# A minibinder against a Fructobacillus general stress protein

## The starting interface

The starting design is an 87-residue minibinder that meets its target, a general stress protein from Fructobacillus ficulneus (possibly one domain of it), with a strand and a helix. All structures and outcomes described here are computed, and none has been measured.

Target sequence: MEHLLHNNVMAIKIQTQNGEIKVENDVIASVVGGATIANPGVVGMASRSALRDGMNQILNRENYGRGVVVSQTEAGVTVDVYIVVQYGMKLADISASVQRKVKYYLDSYLGIQVPEVNVIVQGIETKD

Starting binder: ESAIEEVAKRFAEKAKGKKERVRFRLKASEGGVSISVEIEADPEGLVDVLRKLEKILEKLSEVDKYNRKILQRLINLVRLIIKFLLQ

Here is the predicted structure of the unmutated complex.
């Protein structure tokens, strides 16, 4: 049963012909965070946990790991990304763009196949 | 001889003459942020794994401007380990 729960993965193994490379969550969070905040309409990364007033804190780079959850399932690696978006943007478009970029960068830069990326909108900044 | 060269020599010496799999944990820190990577390889494939790691780190440094110094330190370490392994 524990293998079917979405546990945080401390590290992901990249298989090579002659061995393996193990990247820890900090590396993965760095790639995911960089790809995510580069998207138009994304204000920043958010914590998965609500703050005391119900507003989500926009994370500094040191804390991107709080807004990225990496899970191992039988279907493969799943990445959950928590964001704050700009008012007036279409959420579906932002989410699709973030999903595509995160999958692309993890595959291209780390060799990690991620069949599922979930984009969770924790907040919307007020306009302008 | 810089401190990074001393560390690289120690990694290379740990691998030379070994018949069993080698495991390296490479870590660099800056301003309270650290990045670590672990590799595991058979001795005859270690250089190939390290070259793959070097390319991964280079790509990461292009994307992650904020951690570029930490990533460059790791890149330099990997390059030196390869250099000393090939001597």
């Amino acid at each position: 049963m524990e293998h079917l729960l979405h546990n945080n993965v401390m590290a992901i193994k990249i298989q090579t012909q002659n061995g393996e490379i193990k990247v820890e969550n900090d590396v993965i969070a760095s790639v995911v965070g960089g790809a995510t905040i580069a998207n138009p309409g994304v204000v920043g990364m958010a914590s998965r946990s609500a703050l005391r007033d119900g507003m989500n804190q926009i994370l500094n780079r040191e804390n991107y790991g709080r807004g990225v959850v990496v899970s191992q399932t039988e279907a493969g690696v799943t990445v959950d990304v928590y964001i704050v978006v700009q008012y007036g943007m279409k959420l579906a478009d932002i989410s699709a763009s973030v999903q595509r970029k995160v999958k692309y960068y993890l595959d291209s830069y780390l060799g990690i196949q991620v069949p599922e990326v979930n984009v969770i909108v924790q907040g919307i900044e007020t306009k302008d | 001889e810089s401190a990074i060269e001393e560390v690289a020599k120690r990694f290379a010496e740990k691998a030379k003459g070994k018949k069993e799999r080698v495991r390296f944990r490479l870590k660099a820190s800056e301003g309270g942020v650290s990045i670590s990577v672990e590799i595991e390889a058979d001795p005859e494939g270690l250089v190939d794994v390290l070259r793959k790691l070097e390319k991964i780190l280079e790509k990461l440094s292009e994307v992650d401007k904020y951690n570029r110094k930490i990533l460059q330190r790791l890149i330099n370490l990997v390059r030196l380990i390869i250099k000393f392994l090939l001597q």

The binder's second strand lies alongside a target strand, with binder E38 and E40 forming backbone hydrogen bonds to target K22 and E20. On the binder's second helix, V49, K52 and L53 gather around target I21, while K59, L60 and V63 reach the target helix bearing Y105, Y109 and L110. Just beyond, binder D64 hydrogen-bonds to target S30.

## Around the target's strand

Carrying R21E, the binder is predicted to interact more weakly than the starting design, which remains the running best. Binder R21 lies in a loop and only grazes target G19 and E20. The mutant cannot be placed reliably, so its contacts are unknown, but a new negative charge near target E20 may be repulsive.

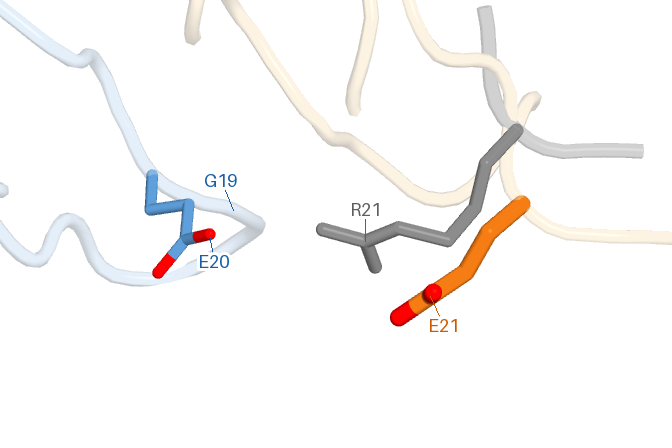
R21E beside target G19 and E20, with the old side chain in gray, the new one in orange and target residues in blue. These views use one predicted model apiece and draw its polar contacts as dashes; the text goes by what most predictions agree on, which may be fewer bonds.

As for E38T/I39V, the binder is expected to bind about as well as before, and the pair is not kept. Binder T38 preserves the backbone hydrogen bond and contact with target K22. The shorter V39 loses target I21 and merely brushes target E20.

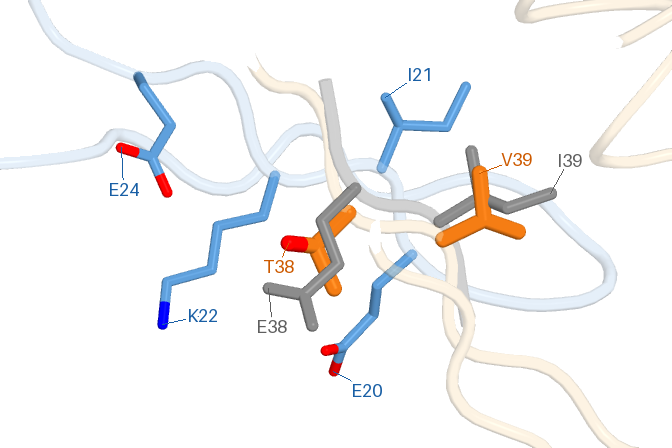
E38T/I39V with target E20, I21, K22 and E24.

With I39V alone, predicted affinity is maintained and the running best stands. The valine again falls short of target I21, while binder Y66 picks up target I37 elsewhere. The lost contact seems dispensable here, perhaps because the binder's helix also covers target I21.

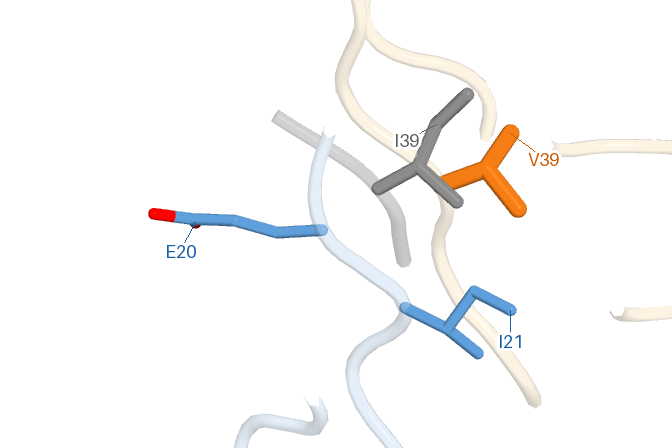
I39V with target E20 and I21.

Carrying D48A/K52R, the binder roughly matches the running best in modelled strength and does not replace it. Binder A48 still touches target N18 but gives up the hydrogen bond, and R52 lies against target I21 as the lysine did. Unless the changes offset each other, that hydrogen bond contributes little.

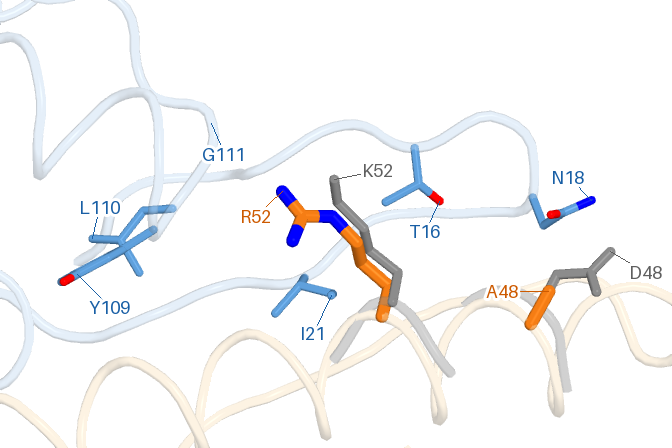
D48A/K52R with nearby target residues, including T16, N18 and I21.

As for S36T/L53A, the binder is predicted to bind worse, and both changes are dropped. Originally binder S36 hydrogen-bonds to target E24 and binder L53 rests on target I21; the mutant has no dependable placement. Shortening the leucine could weaken hydrophobic packing, but this pair cannot show which change is responsible.

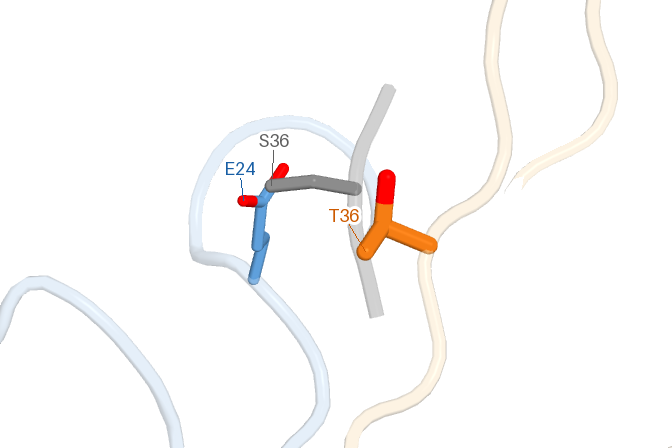
The S36T change with target E24.

## Between the target's strand and helices

With L60F, predicted affinity improves, and the mutant becomes the running best. Binder L60 contacts target L110, whereas the phenylalanine also reaches target V23, V27 and V31. Binder I56 gains target L110 too, while contacts from binder V33, D48 and V63 to target E62, N18 and Y109, respectively, lapse. The ring probably fills a hydrophobic hollow that leucine only partly occupies.

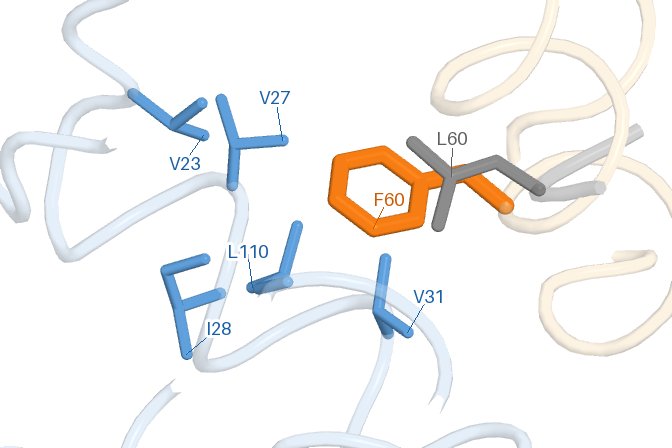
L60F among target V23, V27, I28, V31 and L110.

Carrying F60L/Y66F, the binder forms a weaker modelled interaction, so the running best keeps F60 and Y66. The restored leucine holds only target V31, and binder F66 retains target R61 but loses target Y64. Binder I35 and D64 also lose packing, although binder E38 gains a salt bridge to target K22 and binder V63 regains target Y109. The decline agrees with the benefit of F60, though Y66F may contribute.

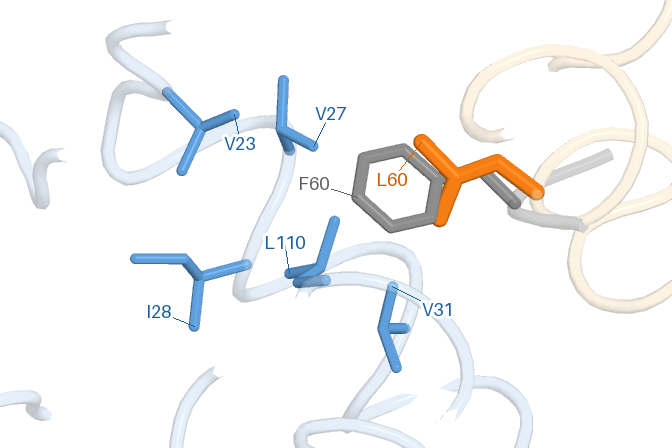
The F60L change among target V23, V27, I28, V31 and L110.

## Along the paired strand and the binder's helix

As for E38L/D48E, the binder is expected to bind worse, and the pair is discarded. Binder L38 keeps the backbone bond and packing with target K22, and binder E48 still hydrogen-bonds to target N18. Binder V33 and Y66 even add contacts with target E62 and R61, so the contacts do not explain the loss.

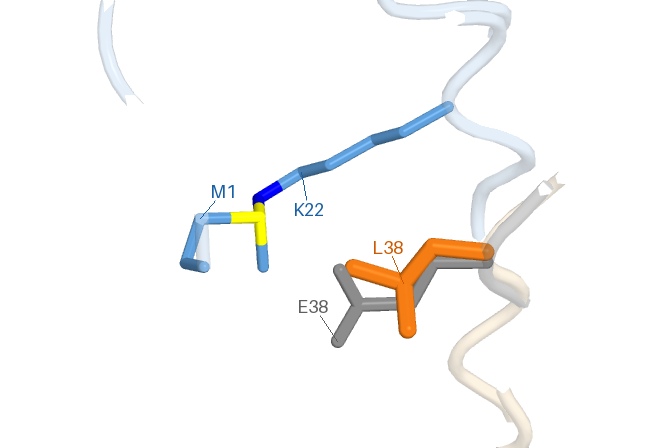
The E38L change with target M1 and K22.

With K59Q, computed affinity holds steady, and the running best retains its lysine. Either side chain at binder position 59 lies against target Y109, suggesting that the contact depends on the carbon chain more than on the charge.

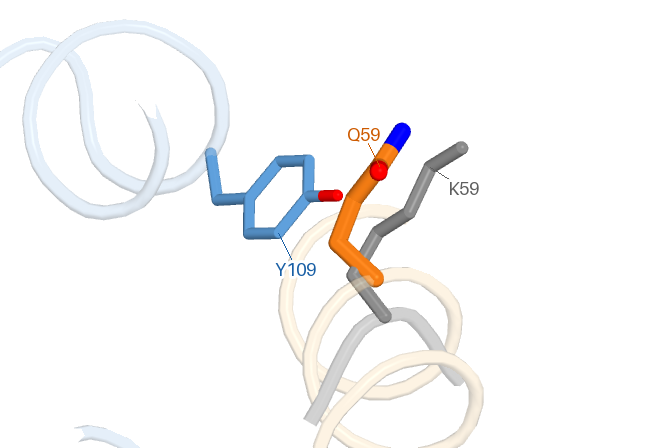
K59Q beside target Y109.

Carrying I56F, the binder is predicted to interact far more weakly, and the change is rejected. Binder I56 sits against target L110, but the phenylalanine mutant cannot be positioned with confidence. A rigid ring may be too bulky for this spot, a helical turn from binder F60.

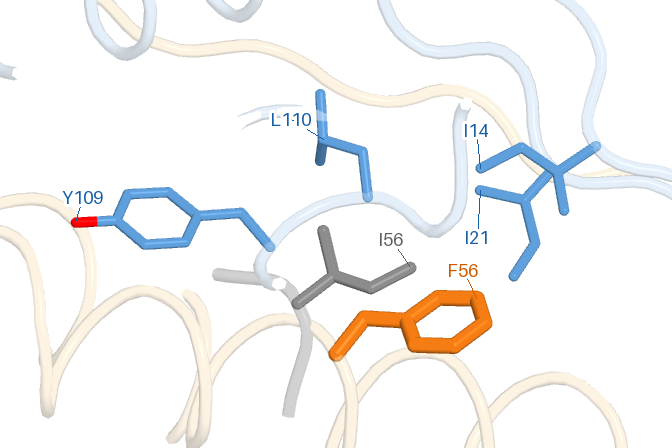
I56F with target I14, I21, Y109 and L110.

As for E40P, predicted binding ends up far worse, and the glutamate stays. Binder E40 bonds to target E20 through the backbone, despite their neighboring negative charges. The mutant yields no trustworthy complex. Proline removes the like charge, but it lacks an amide hydrogen and constrains the backbone, which probably disrupts strand pairing.

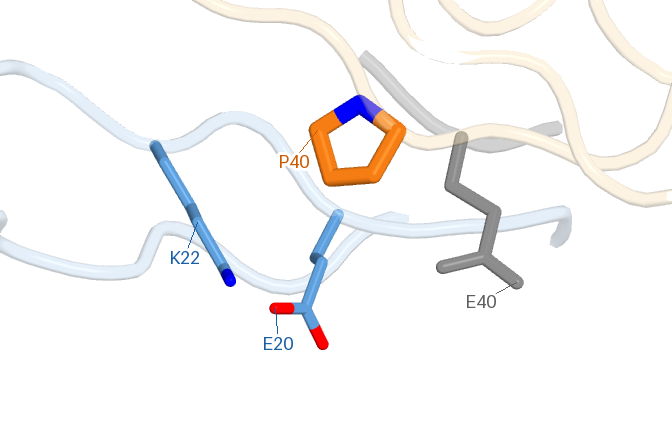
E40P with target E20 and K22.

With L53A alone, modelled affinity worsens, and the leucine is retained. Binder A53 still touches target I21, but binder I39 no longer does. The larger side chain likely supports the hydrophobic cluster around target I21, which would also fit the earlier S36T/L53A result.

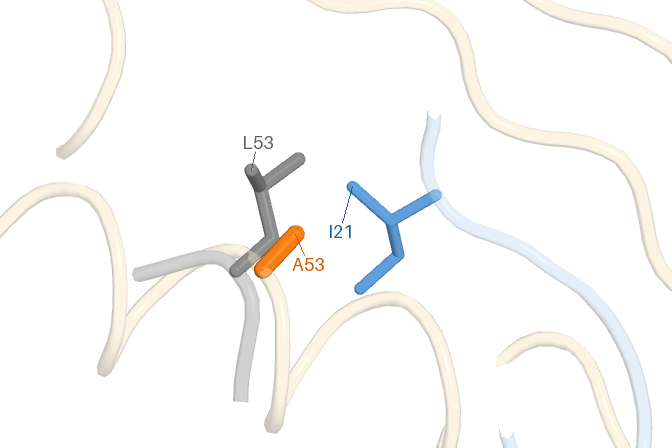
L53A beside target I21.

## Across the target's helices

Carrying S36I/Y66G, the binder forms a stronger predicted interaction and becomes the running best. By now binder S36 only skims target E24 and V27, and the isoleucine likewise just grazes target E24. Binder G66 gives up the tyrosine's packing against target R61 and Y64, leaving a faint contact with R61. These contacts do not account for the gain, and neither change can be credited alone.

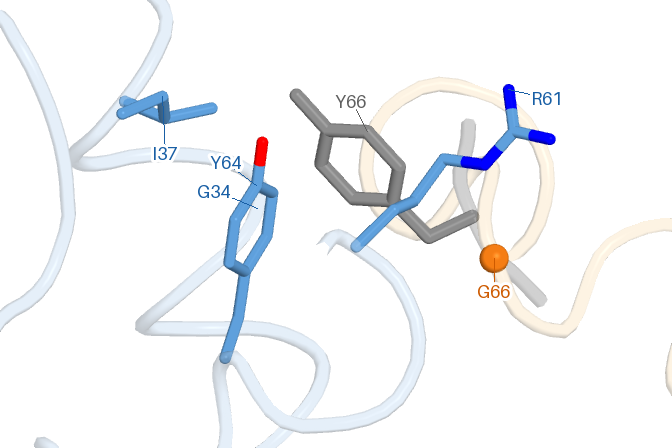
The Y66G change with target G34, I37, R61 and Y64.

As for I35F, the binder is expected to bind better, and the change joins the running best. Binder F35 keeps target V27 and extends to target S30. Next to it, binder I36 gains a backbone hydrogen bond and packing with target E24, and binder V37 meets target V23. The ring appears to cover more of the target helix while helping the paired strands close further.

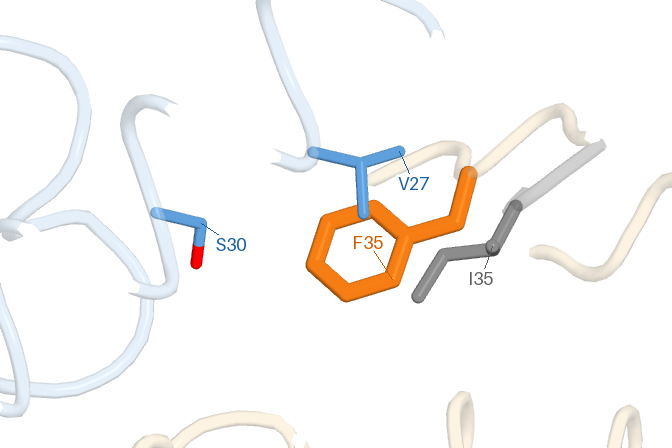
I35F with target V27 and S30.

With V63Y, predicted affinity falls, and the valine stays. Binder V63 now nestles among target V31, G34, A35 and Y105. Tyrosine keeps target Y105 and adds packing and a hydrogen bond with target Y109, but abandons the rest. It is probably too large for the shallow recess over target G34 and A35.

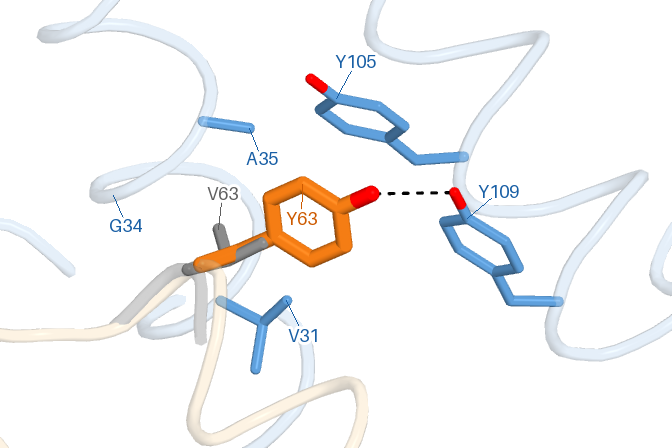
V63Y among target V31, G34, A35, Y105 and Y109.

Carrying V63I, the binder about equals the running best in computed strength, and the change is not adopted. Binder I63 preserves the valine's contacts and adds target Y109. The recess evidently accommodates a slightly longer branched side chain without rewarding it.

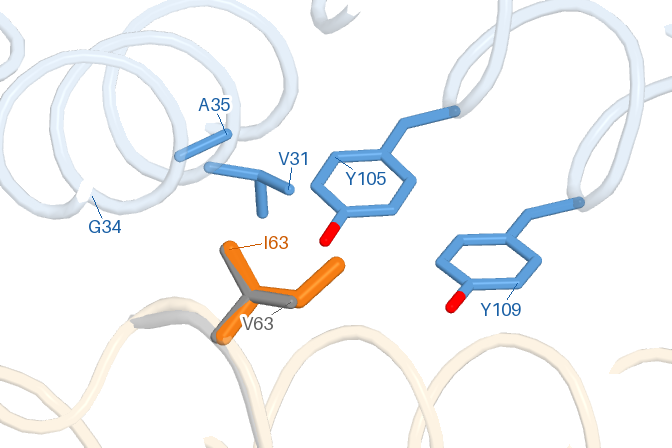
V63I among target V31, G34, A35, Y105 and Y109.

As for I56L, predicted binding is much as before, so the isoleucine remains. Binder L56 keeps target L110 and also reaches target Y109. Set beside I56F, this suggests that the position suits an aliphatic side chain of this size, with either branching pattern.

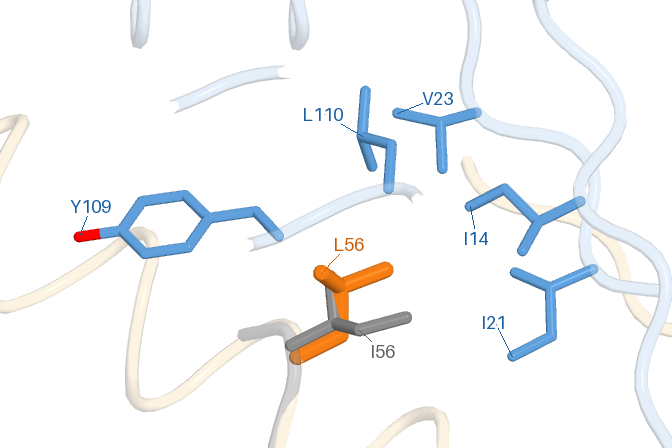
I56L with target I14, I21, V23, Y109 and L110.

With V63A/D64A, modelled affinity declines, and neither change is kept. Binder A63 retains only target Y105. Binder A64 loses the hydrogen bond to target S30 and draws back from target S30 and V31, although binder F60 gains target I28. Lost packing and the lost polar contact are both plausible causes, and this mutant cannot separate them.

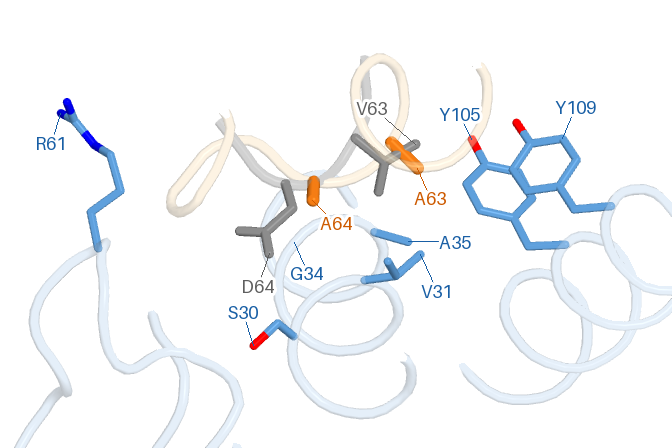
V63A/D64A with nearby target residues, including S30, V31, G34, A35 and Y105.

## What the target asks of a binder

The best design overall carries I35F/S36I/L60F/Y66G. It is predicted to bind far better than the starting design, and its interface is modelled with confidence.

Final binder: ESAIEEVAKRFAEKAKGKKERVRFRLKASEGGVSFIVEIEADPEGLVDVLRKLEKILEKFSEVDKGNRKILQRLINLVRLIIKFLLQ

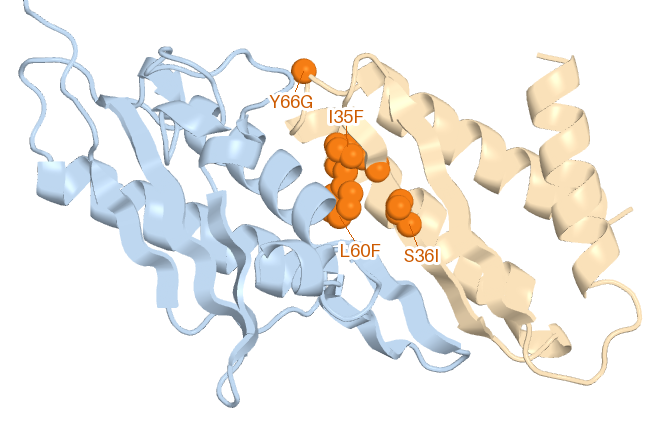
The final complex, with the target in pale blue, the binder in pale orange and side chains that differ from the start as orange spheres.

The predictions favor a binder strand whose backbone pairs at positions 36, 38 and 40 with target E24, K22 and E20, backed by well-fitted hydrophobic side chains. Phenylalanine is favored at binder position 60, between target V23, V27, V31 and L110, and at position 35, over target V27 and S30. Elsewhere the models prefer aliphatic binder residues: leucine at 53 against target I21, isoleucine or leucine at 56 against target L110, and valine or isoleucine at 63 over target G34 and A35. Binder D64, bonded to target S30, is worth retaining, and I36 with G66 is favored, though the evidence for these comes only from paired changes.

Binder positions 39 and 59 tolerate the modest changes tried, as does the pair D48A/K52R. The predictions argue against proline at binder position 40, glutamate at 21, phenylalanine at 56, tyrosine at 63 and alanine at 53, and against the pairs E38L/D48E and V63A/D64A. Added bulk is favored only where the target appears to have room for it.